Scientist: The target is a TNase-like domain-containing protein from Alphaproteobacteria: MNISMRYFSILVVVSFSIFSFKYGFWSEASEASDSKIDTRAVSVLKGTITHVRDGDTFEINGIPVRISALDCAENSTPEGKKITRFAKKFLGKQAVCELTGAATYDRVVGYCSIEGKDFARTMMNETSCKLWAKYDVWDRY

The starting minibinder has 80 residues: MKKKLWLKLLDKETGEIIAEGNAKILVSEDGQKVLIFKPDDQKHPFHIPADLTANLFEAFTEKGAKIFKTAKEAMDWVLQ

Backbone model:
């Protein structure tokens, strides 16, 4: 686990603008504000799997990704070691991860495909890894 | 010397604080940067896309505070 915590002192700046002017108050005429593009961008992390930490976490170009909804036995156990060994077959392969926006302390969370095949499904089909439905935030399984 | 980061996400039009909290920057071997942000009022951190322009980012470090249009610019400044 690469733990690099950066903590900053909070500078409390109380500033208020009592402008009741909301951007949209005059909007019905012709809102040409280019900054009002209300599209959710799906963040995609692409790259080479450079390290497998365990059955539900690998690194893409050194960036740790926790696989959404996947729950695998701990790597400290015999079962977890078997699962991790299976996941290591994907080392060096190209992955495309759709990041949910969730994160843990040092990892981003995402749904990943490797060569067009969903990684979590592969792990649940081929190993004892289980669905953790609470974290299947896009209801993919 | 390690740099510390507090981050405020601001409304682009009003300057209103949308969220604030501790943040961490992960840097890949090929130079990709990932911003993990833990809002003070939320239990879990989340990832902010580097090219998100929906809001402004005010970064607070030992060298001061500065406002940026993207998370990428903020991260670049913090890592200098």
């Amino acid at each position: 686990m690469n733990i690099s915590m950066r903590y900053f002192s909070i500078l409390v700046v109380v500033s208020f603008s009592i402008f009741s002017f909301k951007y949209g108050f005059w909007s019905e005429a012709s809102e040409a504000s280019d900054s009002k593009i209300d599209t959710r961008a799906v963040s995609v992390l692409k790259g080479t799997i450079t390290h497998v930490r365990d059955g539900d976490t690998f690194e893409i170009n050194g960036i740790p990704v926790r696989i959404s909804a996947l729950d695998c036995a701990e790597n400290s156990t015999p079962e977890g070691k078997k699962i991790t060994r299976f996941a290591k077959k994907f080392l060096g392969k190209q992955a495309v991860c759709e990041l949910t926006g969730a994160a843990t302390y040092d990892r981003v969370v995402g749904y990943c495909s490797i060569e067009g095949k969903d990684f979590a499904r592969t792990m649940m089909n081929e190993t004892s890894c289980k669905l953790w439905a609470k974290y299947d935030v896009w209801d993919r399984y | 010397m390690k740099k510390k980061l507090w981050l405020k996400l601001l409304d682009k039009e009003t300057g209103e604080i949308i969220a604030e909290g501790n943040a961490k920057i992960l840097v890949s071997e090929d130079g990709q940067k990932v911003l993990i942000f833990k809002p003070d009022d939320q239990k879990h951190p989340f990832h902010i896309p580097a090219d998100l322009t929906a809001n402004l980012f005010e970064a607070f470090t030992e060298k001061g505070a500065k406002i940026f249009k993207t998370a990428k610019e903020a991260m670049d400044w913090v890592l200098q």

Where is the site?

Colleague: It spans target strand residues, including Val42, Ser43, Leu45, Ile63 and Val108, and loops around Asn61 and from Gly101 to Arg107. All structures and binding outcomes here are computed, and none has been measured.

Scientist: Binder loop residue Pro45 has no reliable contacts, since the starting design docks uncertainly. Would Pro45 to Arg make the binder better?

Colleague: Probably, yes, by a large predicted margin. Arg45 rests against target Ala103 and Tyr105 and forms a backbone hydrogen bond with Ala103. A long side chain and a freer backbone likely suit that loop. This variant becomes the incumbent.

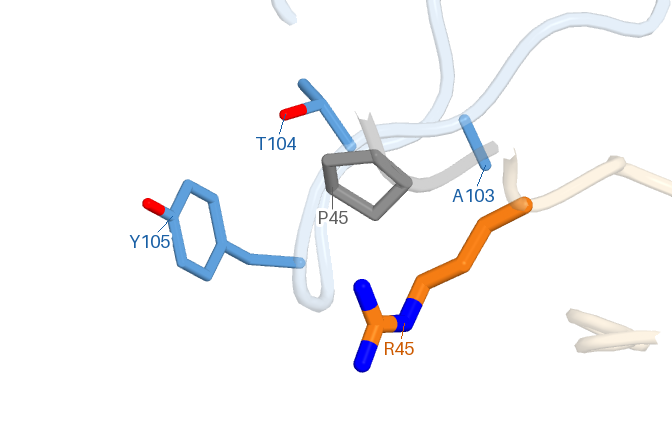
Pro45 to Arg, with the old side chain gray, the new one orange, and target Ala103, Thr104 and Tyr105 blue. The close-ups each come from a single predicted structure, whose polar contacts are dashed; the discussion ignores those that don't recur across predictions.

Scientist: Ser28, in the binder's second strand, lies against target Asn61 and Ile63. What happens to binding with Ser28 to Gly?

Colleague: It is predicted to improve greatly. Gly28 only grazes those residues, and the binder shifts, bringing its Val34 against target Val108. Removing the side chain may allow closer seating. The incumbent now includes Gly28.

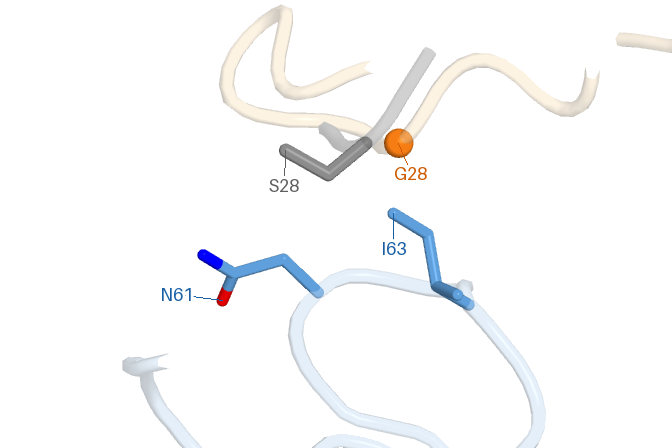
Ser28 to Gly, with target Asn61 and Ile63.

Scientist: Binder loop residue Asn55 has no stable target contact. True or false: Asn55 to Tyr would favor binding.

Colleague: True, in the predictions, so Tyr55 is carried forward. It also lacks a stable contact, but the binder moves: its His47 hydrogen-bonds to target Ser43 and its Pro49 meets target Val42, while contacts with target Lys36 and Ile37 disappear. The benefit seems indirect.

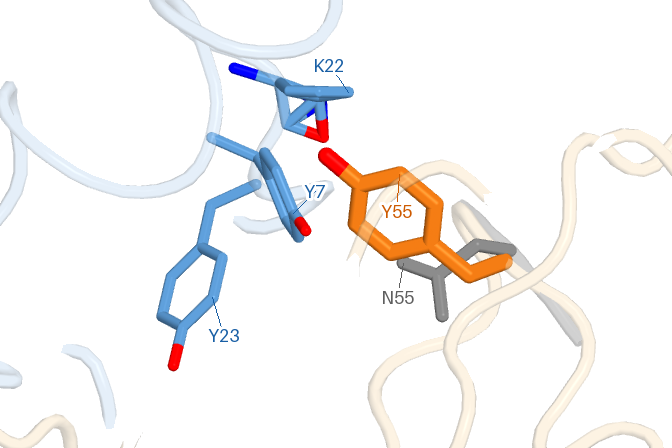
Asn55 to Tyr, old binder overlaid on the new pose, with target Tyr7, Lys22 and Tyr23.

Scientist: Binder loop residue Leu52 touches nothing consistently on the target. Would Leu52 to Phe make the binder better?

Colleague: Probably not; the prediction is worse. Phe52 reaches target Asp38 and Thr39, but the Ser43 and Val42 contacts go. The ring may favor a poorer docking position.

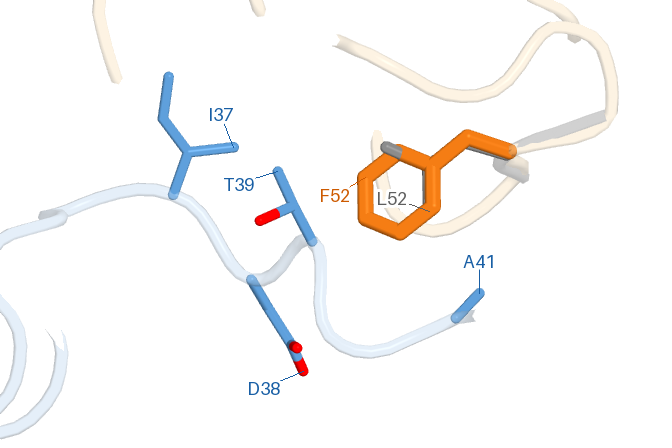
Leu52 to Phe, old binder overlaid on the new pose, with target Asp38 and Thr39.

Scientist: The incumbent's Arg45 contacts target Ala103 and Tyr105. What happens if we go with Arg45 to Ala?

Colleague: Predicted binding gets much weaker. Ala45 keeps the backbone bond but touches target Thr104 instead of Tyr105, and binder Lys2 and Lys24 lose their salt bridges to target Asp106. Apparently the backbone bond cannot hold the pose without arginine's reach.

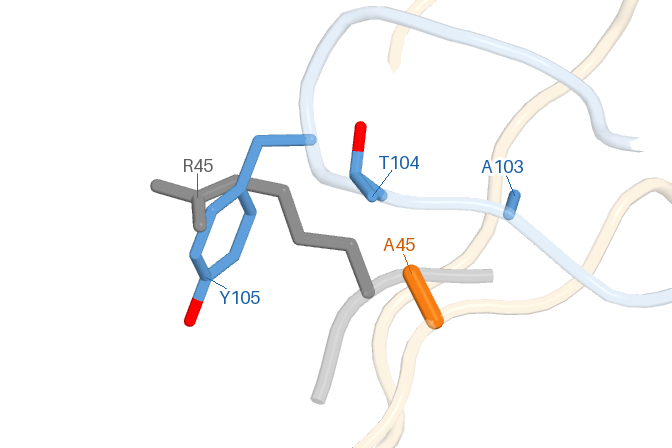
Arg45 to Ala, with target Ala103, Thr104 and Tyr105.

Scientist: Back to binder Leu52, which lacks a target partner. True or false: Leu52 to Met would favor binding.

Colleague: False; it is expected to disfavor binding. Met52 touches target Thr39, and binder Tyr55 hydrogen-bonds to the backbone of target Lys36, but the Ser43 bond is lost. As with phenylalanine, new contacts seem to displace a better arrangement.

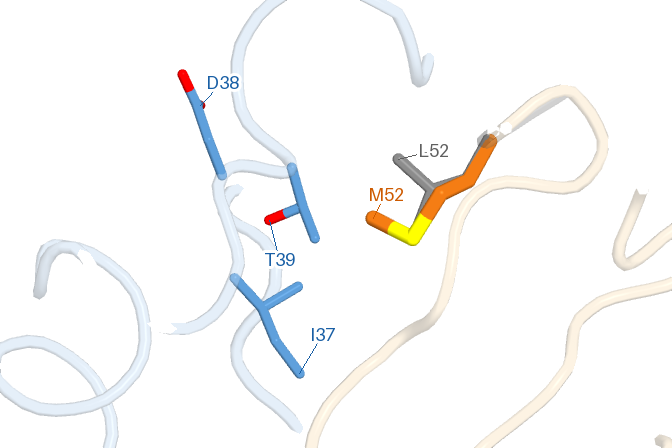
Leu52 to Met, old binder overlaid on the new pose, with target Ile37, Asp38 and Thr39.

Scientist: Ile48, in the binder's fourth strand, makes no lasting target contact. Would Ile48 to Val help?

Colleague: Probably not; modelled binding looks unchanged, although the pose moves. Val48 finds no partner either, and this smaller branched residue likely suits the strand equally. The incumbent keeps Ile48.

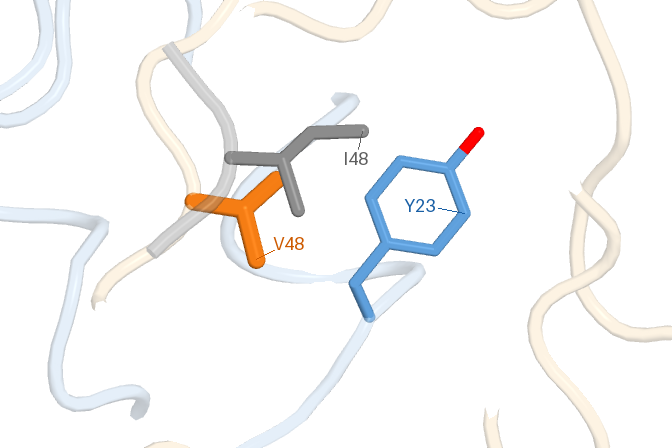
Ile48 to Val, with target Tyr23.

Scientist: Binder loop residue Ala54 also has no regular target partner. What happens with Ala54 to Gly?

Colleague: Nothing really; predicted binding is roughly unchanged despite some repositioning. Gly54 remains unengaged, suggesting the methyl group matters little. Ala54 stays.

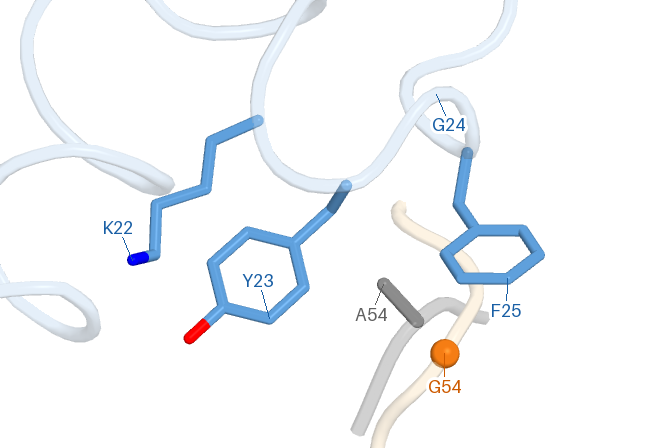
Ala54 to Gly, with target Lys22 through Phe25.

Scientist: Phe46, in the binder's fourth strand, brushes target Gly101 and Ala103. True or false: Phe46 to Met would favor binding.

Colleague: False; computed binding is about the same. In a shifted pose Met46 meets target Val12, a hydrophobic contact that apparently brings no net gain. The incumbent stands.

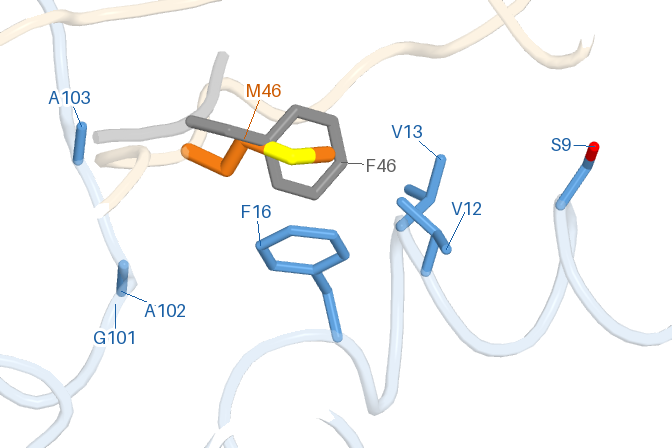
Phe46 to Met, with target Val12, Gly101 and Ala103.

Scientist: Binder Gly28 only skims target Asn61 and Ile63. Would Gly28 to Asn make the binder better?

Colleague: Probably not; it looks far worse in the predictions. Asn28 hydrogen-bonds to the backbone of target Asn61, but binder Glu29 and Asp30 lose their hold on that residue, including Glu29's backbone bond. Like serine, asparagine probably crowds a tight spot.

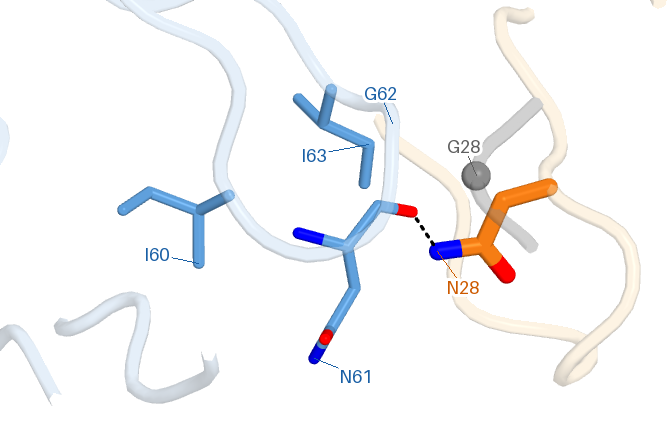
Gly28 to Asn, with target Asn61, Gly62 and Ile63.

Scientist: Take binder Arg45 again, against target Ala103 and Tyr105. What happens with Arg45 to Val?

Colleague: Modelled binding gets weaker. Val45 retains the backbone bond but trades target Tyr105 for Thr104, and the Ser43 and Val42 contacts vanish. Valine's extra bulk may explain why it costs less than alanine, though both seem too short.

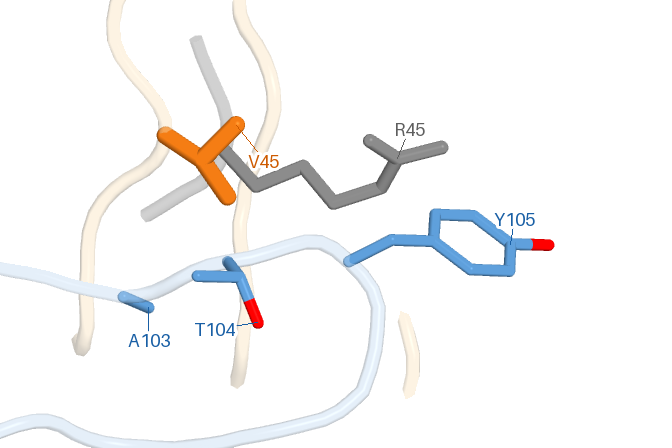
Arg45 to Val, with target Ala103, Thr104 and Tyr105.

Scientist: Gln32, in the binder's third strand, leans on target Leu45 and hydrogen-bonds to the backbone of target Lys46. True or false: Gln32 to Ile would favor binding.

Colleague: False; the replacement is predicted to disfavor it. Ile32 still touches Leu45, but its side chain cannot hydrogen-bond, and contacts with target Ser43 and Val42 also go. Glutamine's amide likely helps position the binder.

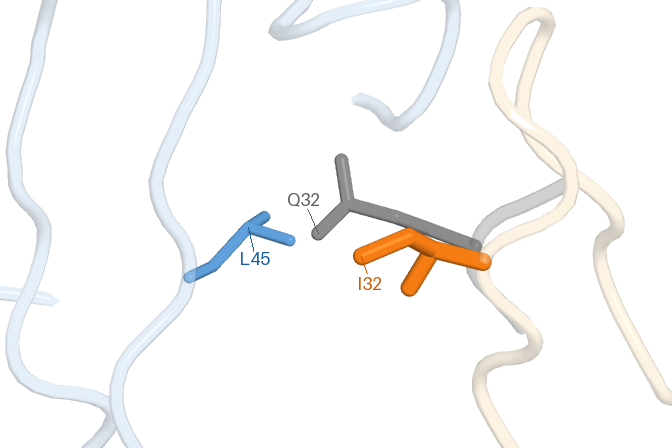
Gln32 to Ile, old binder overlaid on the new pose, with target Leu45.

Scientist: The incumbent's Tyr55 has no persistent target contact. Would Tyr55 to Ile improve the binder?

Colleague: Probably not; predicted binding is worse. Ile55 settles against target Phe19 and Tyr23, while contacts with target Pro64, Ser43 and Val42 are lost. That aromatic patch may draw the binder out of position.

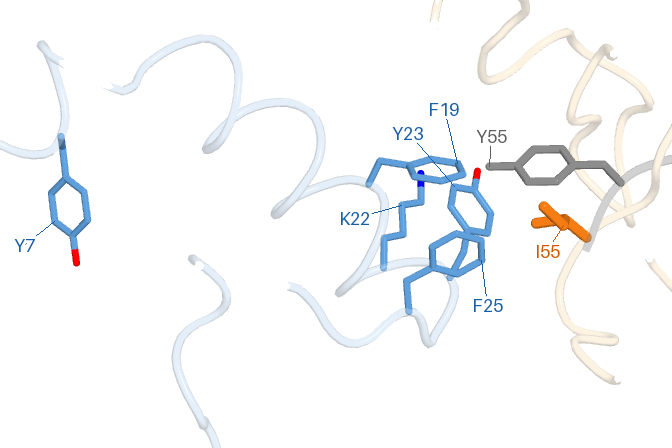
Tyr55 to Ile, with target Phe19 and Tyr23.

Scientist: Binder Gln32 engages both target Leu45 and the Lys46 backbone. What happens with Gln32 to Met?

Colleague: Binding is expected to weaken, despite added contacts with target Thr50, Gly62 and Phe25 elsewhere. Like isoleucine, Met32 keeps Leu45 and loses the hydrogen bond, suggesting that a similar length cannot substitute for the amide.

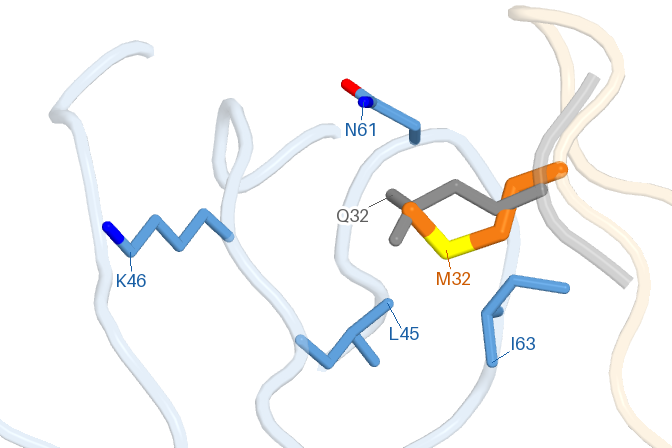
Gln32 to Met, with target Leu45 and Lys46.

Scientist: Return to binder Tyr55, with no firm target partner. True or false: relative to the incumbent, Tyr55 to Gln would favor binding.

Colleague: False; computed binding is weaker. Gln55 hydrogen-bonds to the backbone of target Asp38, but the Ser43 and Val42 contacts disappear. Of the residues tried here, only tyrosine supports those two, and the contacts do not explain why.

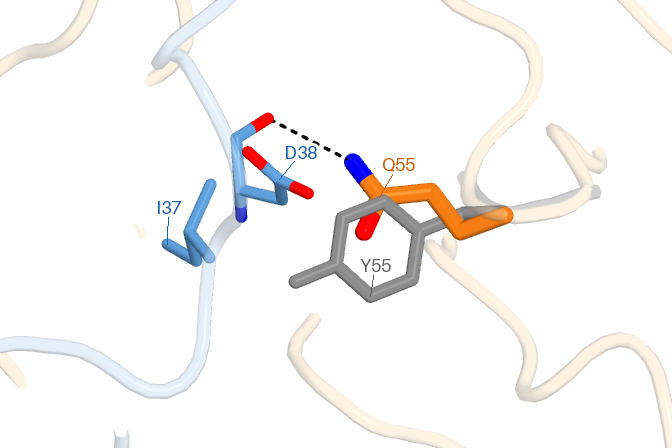
Tyr55 to Gln, old binder overlaid on the new pose, with target Ile37 and Asp38.

Scientist: Binder loop residue Gln42 makes no consistent target contact. Would Gln42 to Trp make the binder better?

Colleague: Probably not; the prediction looks unchanged. The pose adjusts and Trp42 meets target Leu11, outside the main site, where hydrophobic packing seems to add little. Gln42 stays.

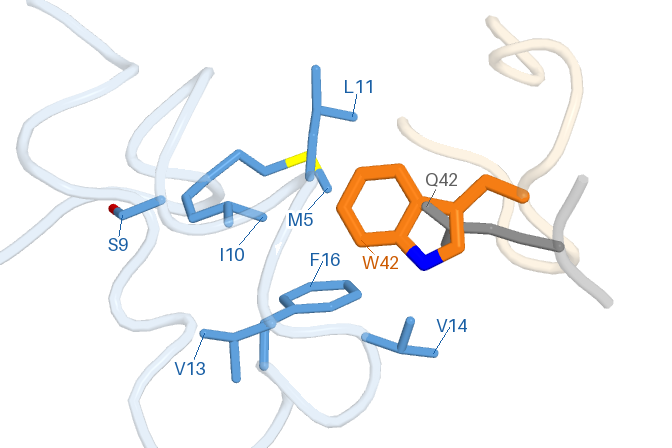
Gln42 to Trp, with target Ile10, Leu11 and Val13.

Scientist: Glu20, in the binder's second strand, has no stable target partner. What happens with Glu20 to Asp?

Colleague: Nothing really; modelled binding is about the same, though the pose changes. Asp20 keeps the negative charge and also lacks a partner, so shortening probably matters little. The incumbent is retained.

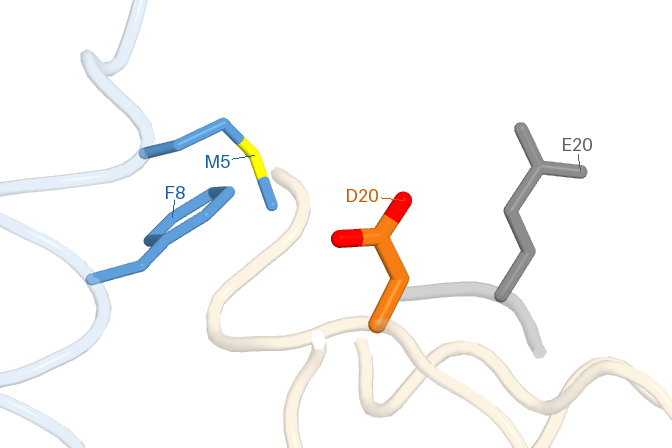
Glu20 to Asp, with target Met5 and Phe8.

Scientist: Which variant is best overall?

Colleague: The one combining Pro45 to Arg, Ser28 to Gly and Asn55 to Tyr. It has a confidently modelled interface and is predicted to bind far better than the start: MKKKLWLKLLDKETGEIIAEGNAKILVGEDGQKVLIFKPDDQKHRFHIPADLTAYLFEAFTEKGAKIFKTAKEAMDWVLQ

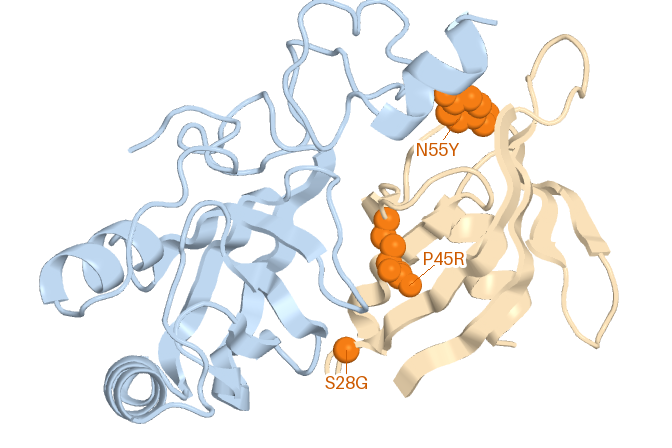
The final complex, with the target pale blue, the binder pale orange and side chains differing from the start as orange spheres.

Scientist: So what does this target want from a binder?

Colleague: The predictions favor backbone hydrogen bonds to its loops, from binder Glu29, Arg45 and His47 to target Asn61, Ala103 and Gly101, respectively. They prefer arginine's long side chain at binder position 45, no side chain at 28, a hydrogen-bonding amide at 32 and, seemingly indirectly, tyrosine at 55.

Around these, hydrophobic binder residues Leu26, Val34, Ile36 and Pro49 cover a target surface that includes Pro64, Ile63, Val108 and Val42. Binder His47 also bonds to target Ser43, and the binder's positive Lys2 and Lys24 pair with target Asp106, though no replacement tests these supporting positions directly.

The predictions argue against crowding binder position 28, shortening 45, making 32 hydrophobic or putting phenylalanine or methionine at 52. They favor preserving the existing contacts over reaching for target Phe19, Tyr23 or Lys36 through Thr39 at their expense.